The target is a HIRAN domain-containing protein from Sporomusaceae, and the sequence used here may represent a single domain of it.

Target sequence: MLKSIAMTLSNSLVKHGLPRPQALKRAWAMAKQGQFNAKAVGVTFGLRQTALMRLKKYSKEVITILLVHEPNQYDKNAVAVKVSVNRGRAFTIGYLPKLTASLWGRLVDKQKAAAKIVKITGGNGKNLGINFKLQLVA

Starting design, a 79-residue minibinder: MSEIEKKLAEYTSDLLLLGTLPKDPITKEVGGQRFFFTLEPNPDNPDEMFYIARSLDPNAERPEFIFTFHAEDAPELVQ

The two are predicted to dock like this:
């Protein structure tokens, strides 16, 4: 339901300082667009770089991205980006950037946000990263 | 990073990506060497788990390798 999504986004935008009229206008535009490019942050912890390198060998068709709202004392809107291959147990590959998480966290909780892998970036001396699309689910 | 450490990291990463990380200790050969693997919580940080490879080769250059990951990614521990 687009109205529910738009109201959730509007409330998040107000919390970040947008006046209600502008927040509502932008929230409706975002809800109608339905898809947003994103890149995970926090991708260098532990085994995440090695996991990204290994992930490149799998077909995108068998890679699932899961978004999990993991609130903490530091960021009540933190959203983990988890990956799995062949629908196995998901592994945390990173997080949504702070601003993105603050806008999408409540939608993730309401199961109105999904993610689809676009590509693994980097290599050849540069840190690996993961690009994906955030999709609104009605 | 040594060649054996790279192979252990790749092995462990595949287990995490596939969701097949064992809960129980196992013995496995990686890179021509035998290791005893355990899944252990980090006593100093409850948000972290360790997957620890301990060499069974008495002549090993390095007796253990520790791989850190988020505790919520671990298979459910008993209880």
């Amino acid at each position: 339901m687009l109205k529910s999504i738009a109201m959730t986004l509007s409330n998040s935008l107000v919390k970040h300082g947008l006046p209600r009229p502008q927040a509502l206008k932008r929230a409706w535009a975002m809800a109608k667009q339905g898809q947003f490019n994103a890149k995970a942050v926090g991708v260098t912890f532990g085994l995440r770089q090695t996991a990204l390198m290994r992930l490149k060998k799998y077909s995108k068709e068998v890679i699932t991205i899961l978004l999990v709202h993991e609130p903490n004392q530091y960021d009540k809107n933190a959203v983990a980006v988890k990956v799995s291959v062949n629908r196995g147990r998901a592994f945390t590959i990173g997080y949504l950037p702070k601003l993105t998480a603050s806008l999408w966290g409540r939608l993730v909780d309401k199961q109105k946000a999904a993610a689809k892998i676009v590509k693994i970036t980097g290599g050849n001396g540069k840190n690996l990263g993961i690009n994906f699309k955030l999709q609104l689910v009605a | 990073m040594s060649e054996i450490e790279k192979k252990l990291a790749e092995y462990t990463s595949d287990l995490l990506l596939l969701g097949t990380l064992p809960k129980d200790p196992i013995t496995k050969e990686v890179g021509g060497q035998r290791f005893f693997f355990t899944l252990e919580p980090n006593p100093d940080n409850p948000d972290e788990m360790f997957y620890i490879a301990r060499s069974l080769d008495p002549n090993a250059e390095r007796p253990e390798f520790i791989f850190t990951f988020h505790a919520e990614d671990a298979p459910e521990l008993v209880q």

The site on the target combines a helical stretch (Arg48, Thr50, Ala51, Met53, Arg54, Leu55), strand residues (including Lys82, Val85, Phe91, Thr92 and Tyr95) and loop residues (including Phe45, Leu47, Tyr58, Glu70 and Arg89). The binder faces it with its first helix, parts of its sheet and the loop after its fourth strand. Every structure described here, and every gain, loss or tie in binding, is computed rather than measured. Each design is made from and compared with the baseline, the best sequence so far.

The predicted affinity of the F67I variant falls behind that of the starting design. In the binder's fourth strand, Phe67 rests against target Leu47, and isoleucine keeps that contact. Elsewhere, binder Asp73 gains a salt bridge to target Arg48, but contacts with target Phe45, Tyr58 and Tyr95 are lost. The smaller, branched side chain may seat the binder differently.

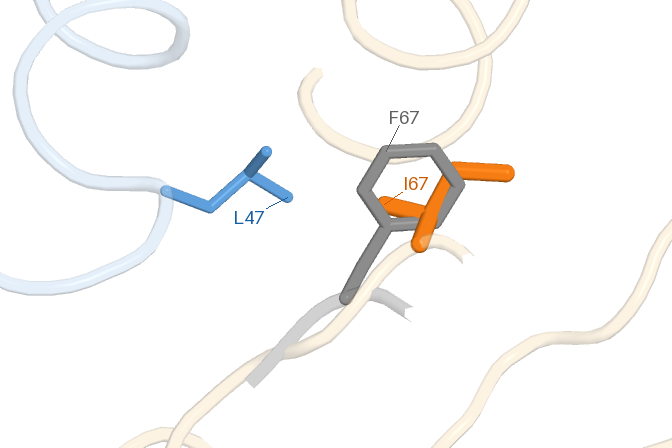
F67I beside target Leu47, with the old side chain in gray, the new one in orange and target residues in blue. Each close-up shows one of several predicted models, with close polar atoms joined by dashes; the text goes by what most predictions agree on, which may be fewer bonds.

By the model's reckoning, E72R makes a far weaker binder than the baseline. The binder's loop residue Glu72 lies near target Glu70, so reversing its charge might be expected to relieve repulsion. The variant has no reliable pose, however, which leaves the cause uncertain. One possibility is that the nearby target Lys82 disfavors a positive charge.

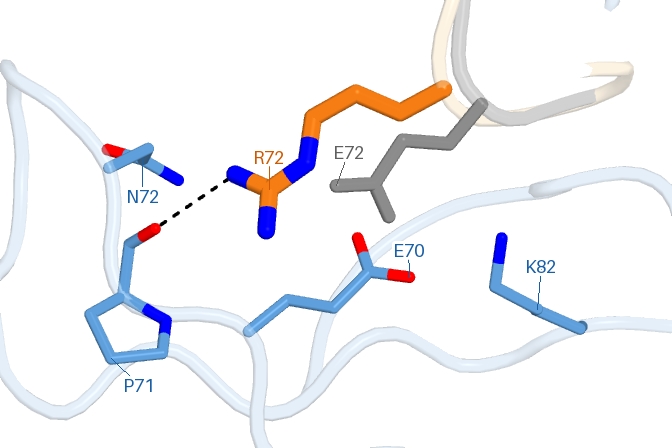
E72R with target Glu70, Pro71, Asn72 and Lys82.

The D14E variant is predicted to bind the target less well. From the first helix, binder Asp14 packs against target Arg54 and forms salt bridges with both Arg54 and Lys57. Glutamate retains the Arg54 bridge and hydrogen-bonds to target Tyr58, but gives up the packing and the Lys57 bridge, while binder Glu10 loses target Met53. The shorter acid seems to fit this basic patch better.

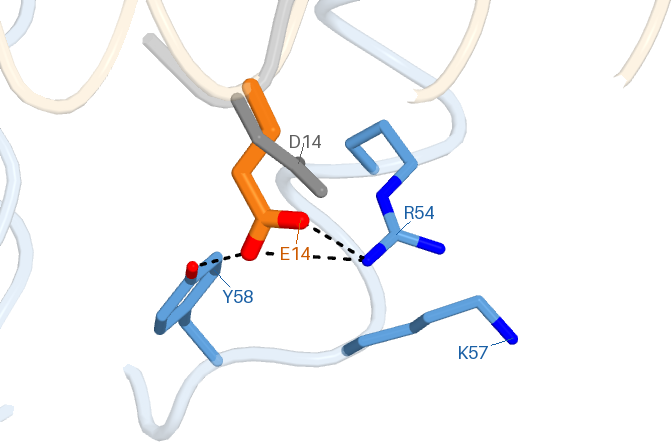
D14E with target Arg54, Lys57 and Tyr58.

With L16Y, modelled binding deteriorates sharply. Binder Leu16, also in the first helix, makes a hydrophobic contact with target Phe91. Tyrosine could in principle stack on that ring, but the complex can no longer be modelled with confidence, perhaps because there is too little room for a larger side chain with a polar tip.

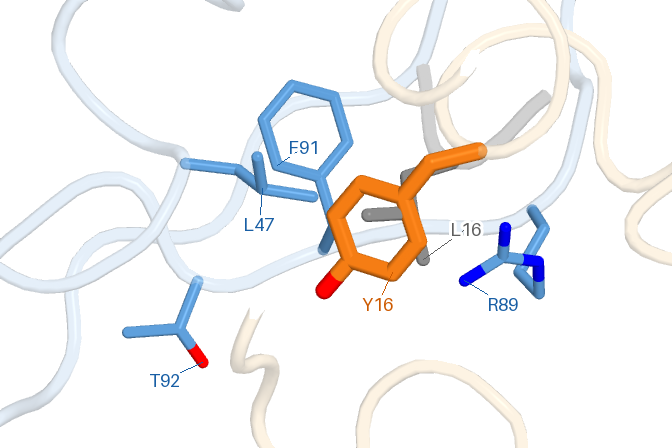
L16Y with target Leu47, Arg89, Phe91 and Thr92.

L17W appears, in the prediction, to impair binding severely. Binder Leu17 nestles among target Ala51, Arg54 and Leu55, and its backbone hydrogen-bonds to that of target Val85. No dependable placement emerges for the variant. The bulky indole plausibly overfills this largely nonpolar recess.

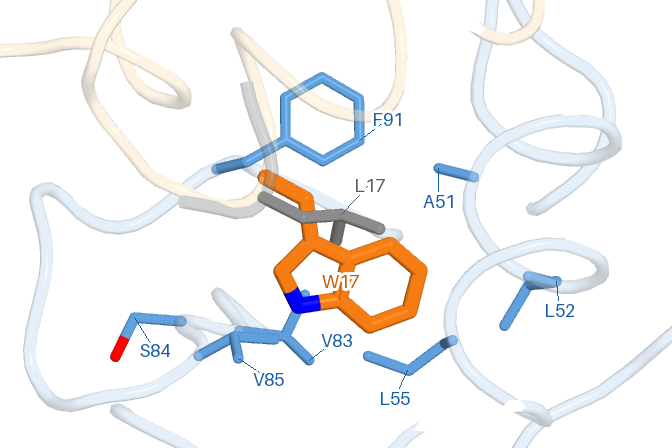
L17W laid onto the baseline pose, with target Ala51, Leu55, Val85 and Phe91.

The computed affinity of the F67V variant comes out below the baseline. Valine still touches target Leu47, and binder Phe69 joins it there. As with isoleucine, a salt bridge to target Arg48 appears while contacts with target Phe45 and Tyr58 disappear, and this time the Lys57 bridge goes too. Both results suggest that a small, branched side chain cannot stand in for the aromatic ring.

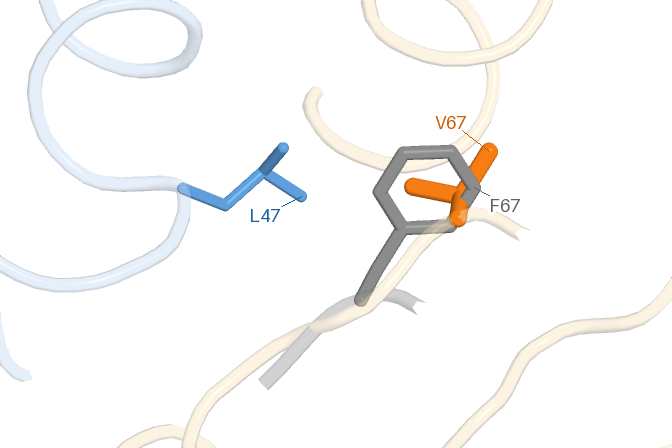
F67V beside target Leu47.

The model rates the F50R variant a stronger binder, and it becomes the baseline. Position 50 lies in the binder's third strand, where neither phenylalanine nor arginine makes a persistent contact with the target. The contacts therefore do not explain the gain, which may arise indirectly through the binder's own structure or charge.

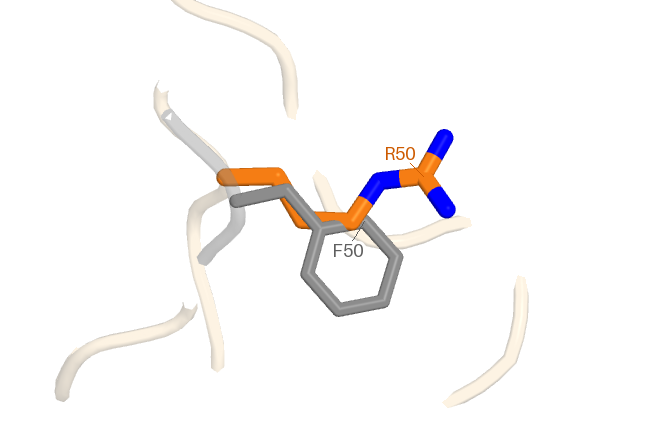
F50R, with no target residue close enough to be drawn.

The L17I variant is predicted to bind about as well as this new baseline. Isoleucine preserves the helix's contacts with target Ala51 and Leu55 and the backbone hydrogen bond to Val85, and adds packing against Arg54 and Val85. The recess evidently accepts an isomer of leucine, but the added contacts bring no clear benefit and the mutation is not retained.

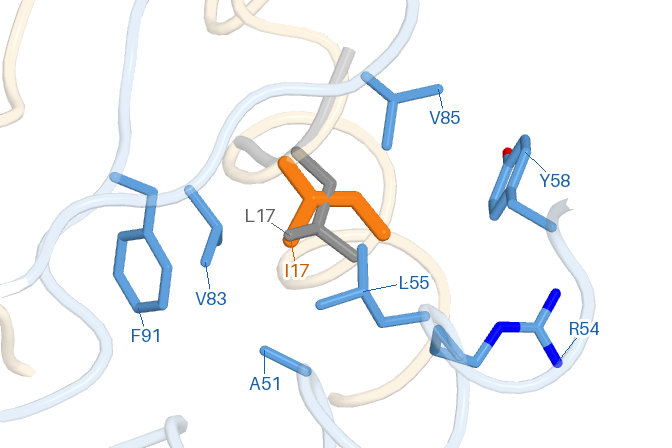
L17I with target Ala51, Arg54, Leu55 and Val85.

When E61S and H70K are introduced together, predicted binding improves, and both are carried forward. Binder position 61 is in a loop and has no lasting target contact before or after. In the fourth strand, binder His70 only grazes target Thr92 and Tyr95 in the baseline, whereas the longer, positively charged lysine forms a salt bridge with target Glu70, packs on Thr92 and hydrogen-bonds to Tyr95. Lysine is thus the likelier source of the gain, although neither mutation is tested alone.

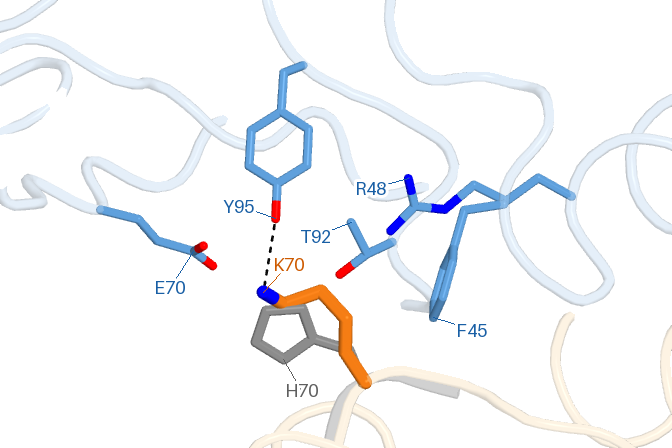
H70K with target Glu70, Thr92 and Tyr95.

S55A appears to have little effect on computed binding, and the baseline stands. Binder Ser55 belongs to the third strand and, like the alanine replacing it, has no regular contact with the target. Its hydroxyl seems to matter little to the interface.

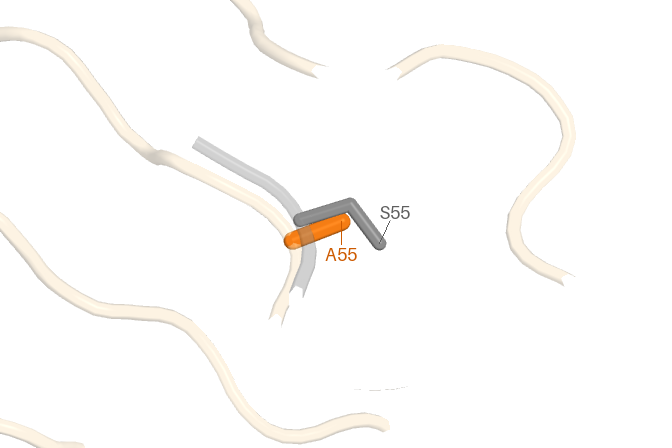
S55A, with no target residue near enough to be shown.

Set against the baseline, the S13Y variant comes out behind in predicted affinity. Binder Ser13 sits against Thr50 and Ala51, where the two helices meet. Tyrosine keeps these contacts and reaches target Arg54 and Phe91, and new contacts form elsewhere with target Phe45 and Arg89. However, binder Glu10 loses its salt bridge to Arg54, Asp14 its packing on Arg54, and Leu17 its contact with Ala51. The large ring probably disturbs its neighbors' fit.

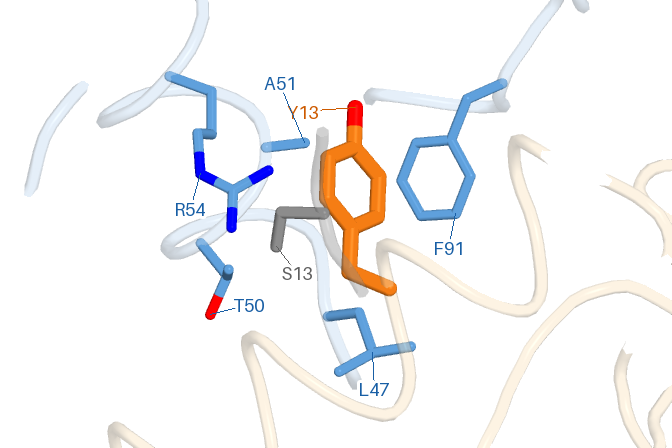
S13Y with target Thr50, Ala51, Arg54 and Phe91.

According to the model, P75W yields a weaker binder. Pro75, in the binder's loop, just brushes target Arg89. The tryptophan variant hydrogen-bonds to Arg89 through its backbone, but the indole finds no steady packing partner on the target, and binder Glu48 loses target Phe45. Giving up proline's rigidity may cost more than the new bond returns.

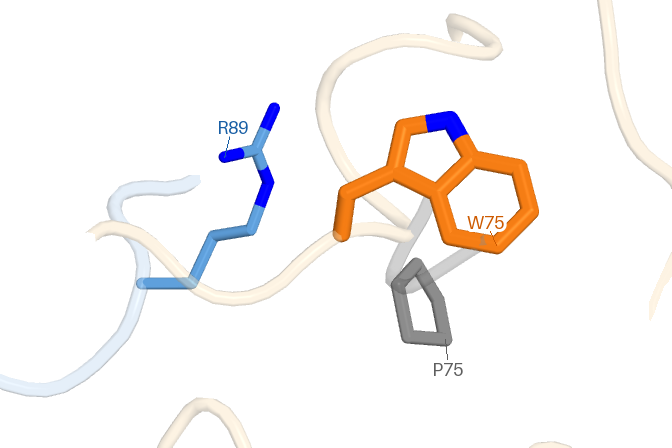
P75W beside target Arg89.

The D73N variant is expected to bind much worse. In the same loop, binder Asp73 forms a salt bridge with target Lys82, packs on Phe91 and Thr92, and hydrogen-bonds to both the backbone and side chain of Thr92. Asparagine, similar in shape but neutral, loses this network and only skims target Arg89 and Ala90. Binder Lys70 also stops packing on Thr92. The loop may need a carboxylate to hold it against this strand.

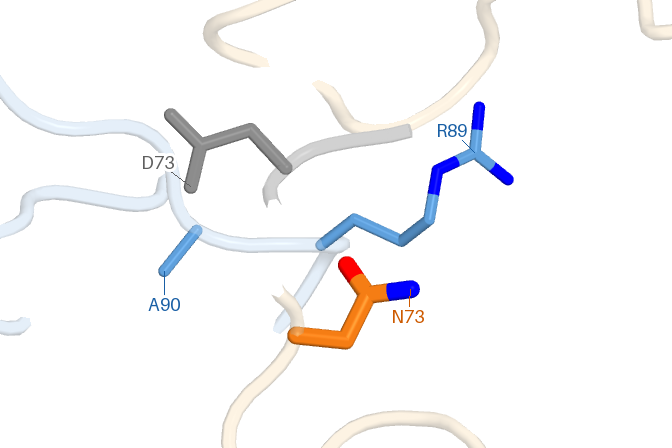
D73N with target Arg89 and Ala90, the old binder laid onto the new pose.

For the pair A9E and E72K, modelled binding declines. In the first helix, Ala9 has only marginal contact with target Leu47 and Thr50, whereas glutamate packs on both and hydrogen-bonds to Thr50. Binder Lys72 turns the like-charge encounter with target Glu70 into a salt bridge, but binder Lys70 loses its own bridge to that residue along with its contacts to Thr92 and Tyr95. The lysines may compete for one partner. This would fit the poor showing of E72R, though the effect of A9E cannot be separated.

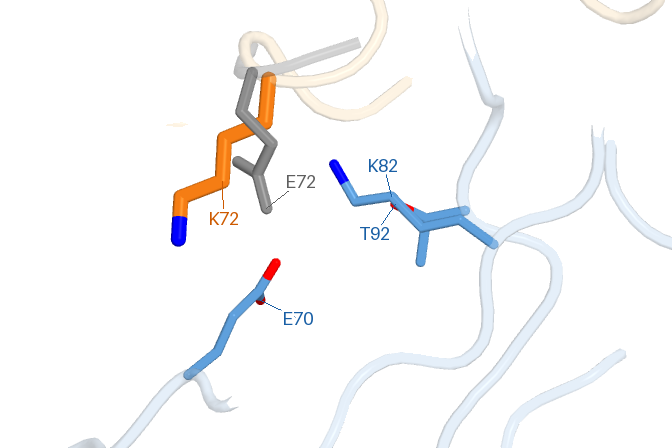
E72K with target Glu70, Lys82 and Thr92.

D73P appears to leave predicted binding about the same, and is not adopted. Proline abandons the aspartate's network and lies only loosely against target Lys82 and Arg89, while binder Lys70 loses its hydrogen bond to Tyr95. Binder Glu72, however, takes over the packing on target Phe91 and the hydrogen bonds to Thr92, and no longer lies close to target Glu70. Proline may reshape the loop so that the neighboring acid can substitute, a rescue not seen with asparagine.

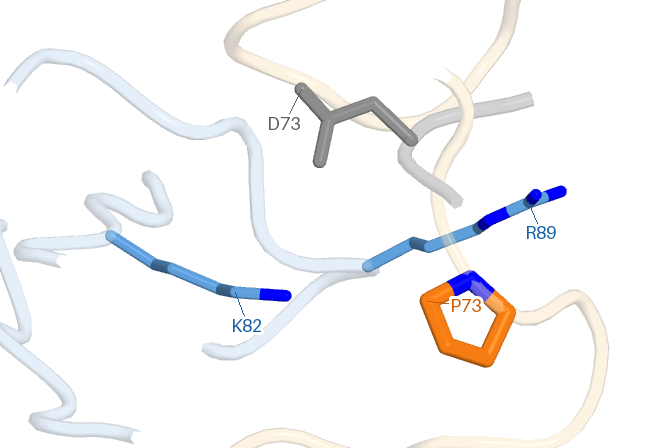
D73P with target Lys82 and Arg89, the old binder laid onto the new pose.

The computed affinity of the L17Y variant falls far behind the baseline. In place of leucine's fit against target Ala51 and Leu55 and its backbone bond to Val85, the model finds no convincing pose. As with tryptophan, an aromatic ring is probably too large for the recess.

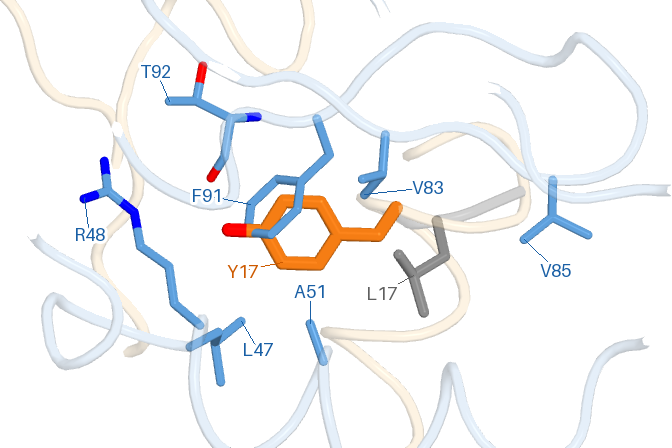
L17Y laid onto the baseline pose, with target Ala51, Val83, Val85 and Phe91.

L17I, now made in the baseline carrying E61S and H70K, gives a stronger binder by the model's reckoning and is kept. Isoleucine holds target Leu55 and the backbone bond to Val85, and trades Ala51 for packing on Arg54 and Val85. Binder Glu48 loses target Phe45. The branched side chain may fill the recess more closely, but similar contacts accompanied a neutral result earlier, so they do not explain the difference and the benefit may depend on the background.

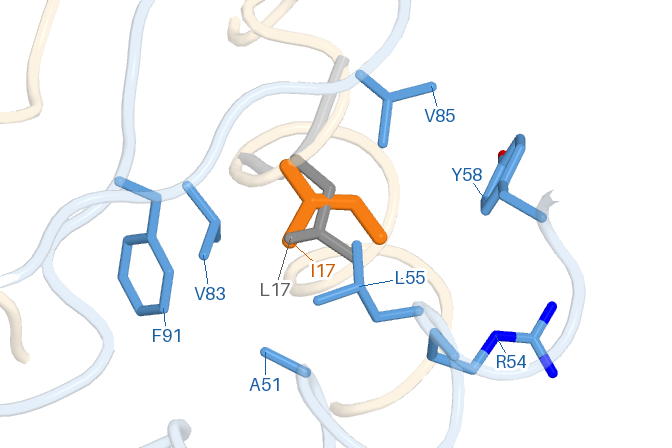
L17I in the later baseline, with target Arg54, Leu55 and Val85.

The best design overall carries L17I, F50R, E61S and H70K. It is predicted to bind far better than the starting design, and its interface is modelled with confidence.

Final sequence: MSEIEKKLAEYTSDLLILGTLPKDPITKEVGGQRFFFTLEPNPDNPDEMRYIARSLDPNASRPEFIFTFKAEDAPELVQ

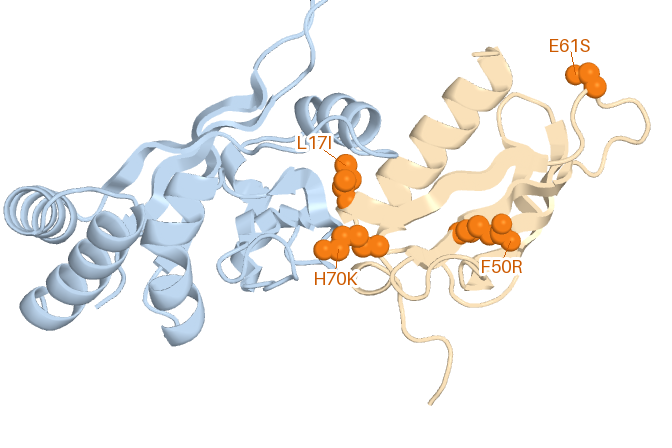
The final complex, with the target in pale blue, the binder in pale orange and the side chains that differ from the start as orange spheres.

For this target, the predictions favor a binder helix with acids at 10 and 14 facing target Arg54 (aspartate rather than glutamate at 14), a small residue at 13, leucine at 16 against target Phe91, and isoleucine or leucine at 17 beside target Leu55 and Val85. In the binder's sheet and loop, they favor phenylalanine at 67 on target Leu47, lysine at 70 reaching target Glu70 and Tyr95, and a carboxylate for target Thr92, supplied by Asp73 or, when 73 is proline, by Glu72. Arginine at binder position 50 is also favored, for reasons the contacts do not reveal. They argue against large aromatics at binder positions 13, 16, 17 and 75, smaller branched residues at 67, asparagine at 73 and, probably, any positive charge at 72.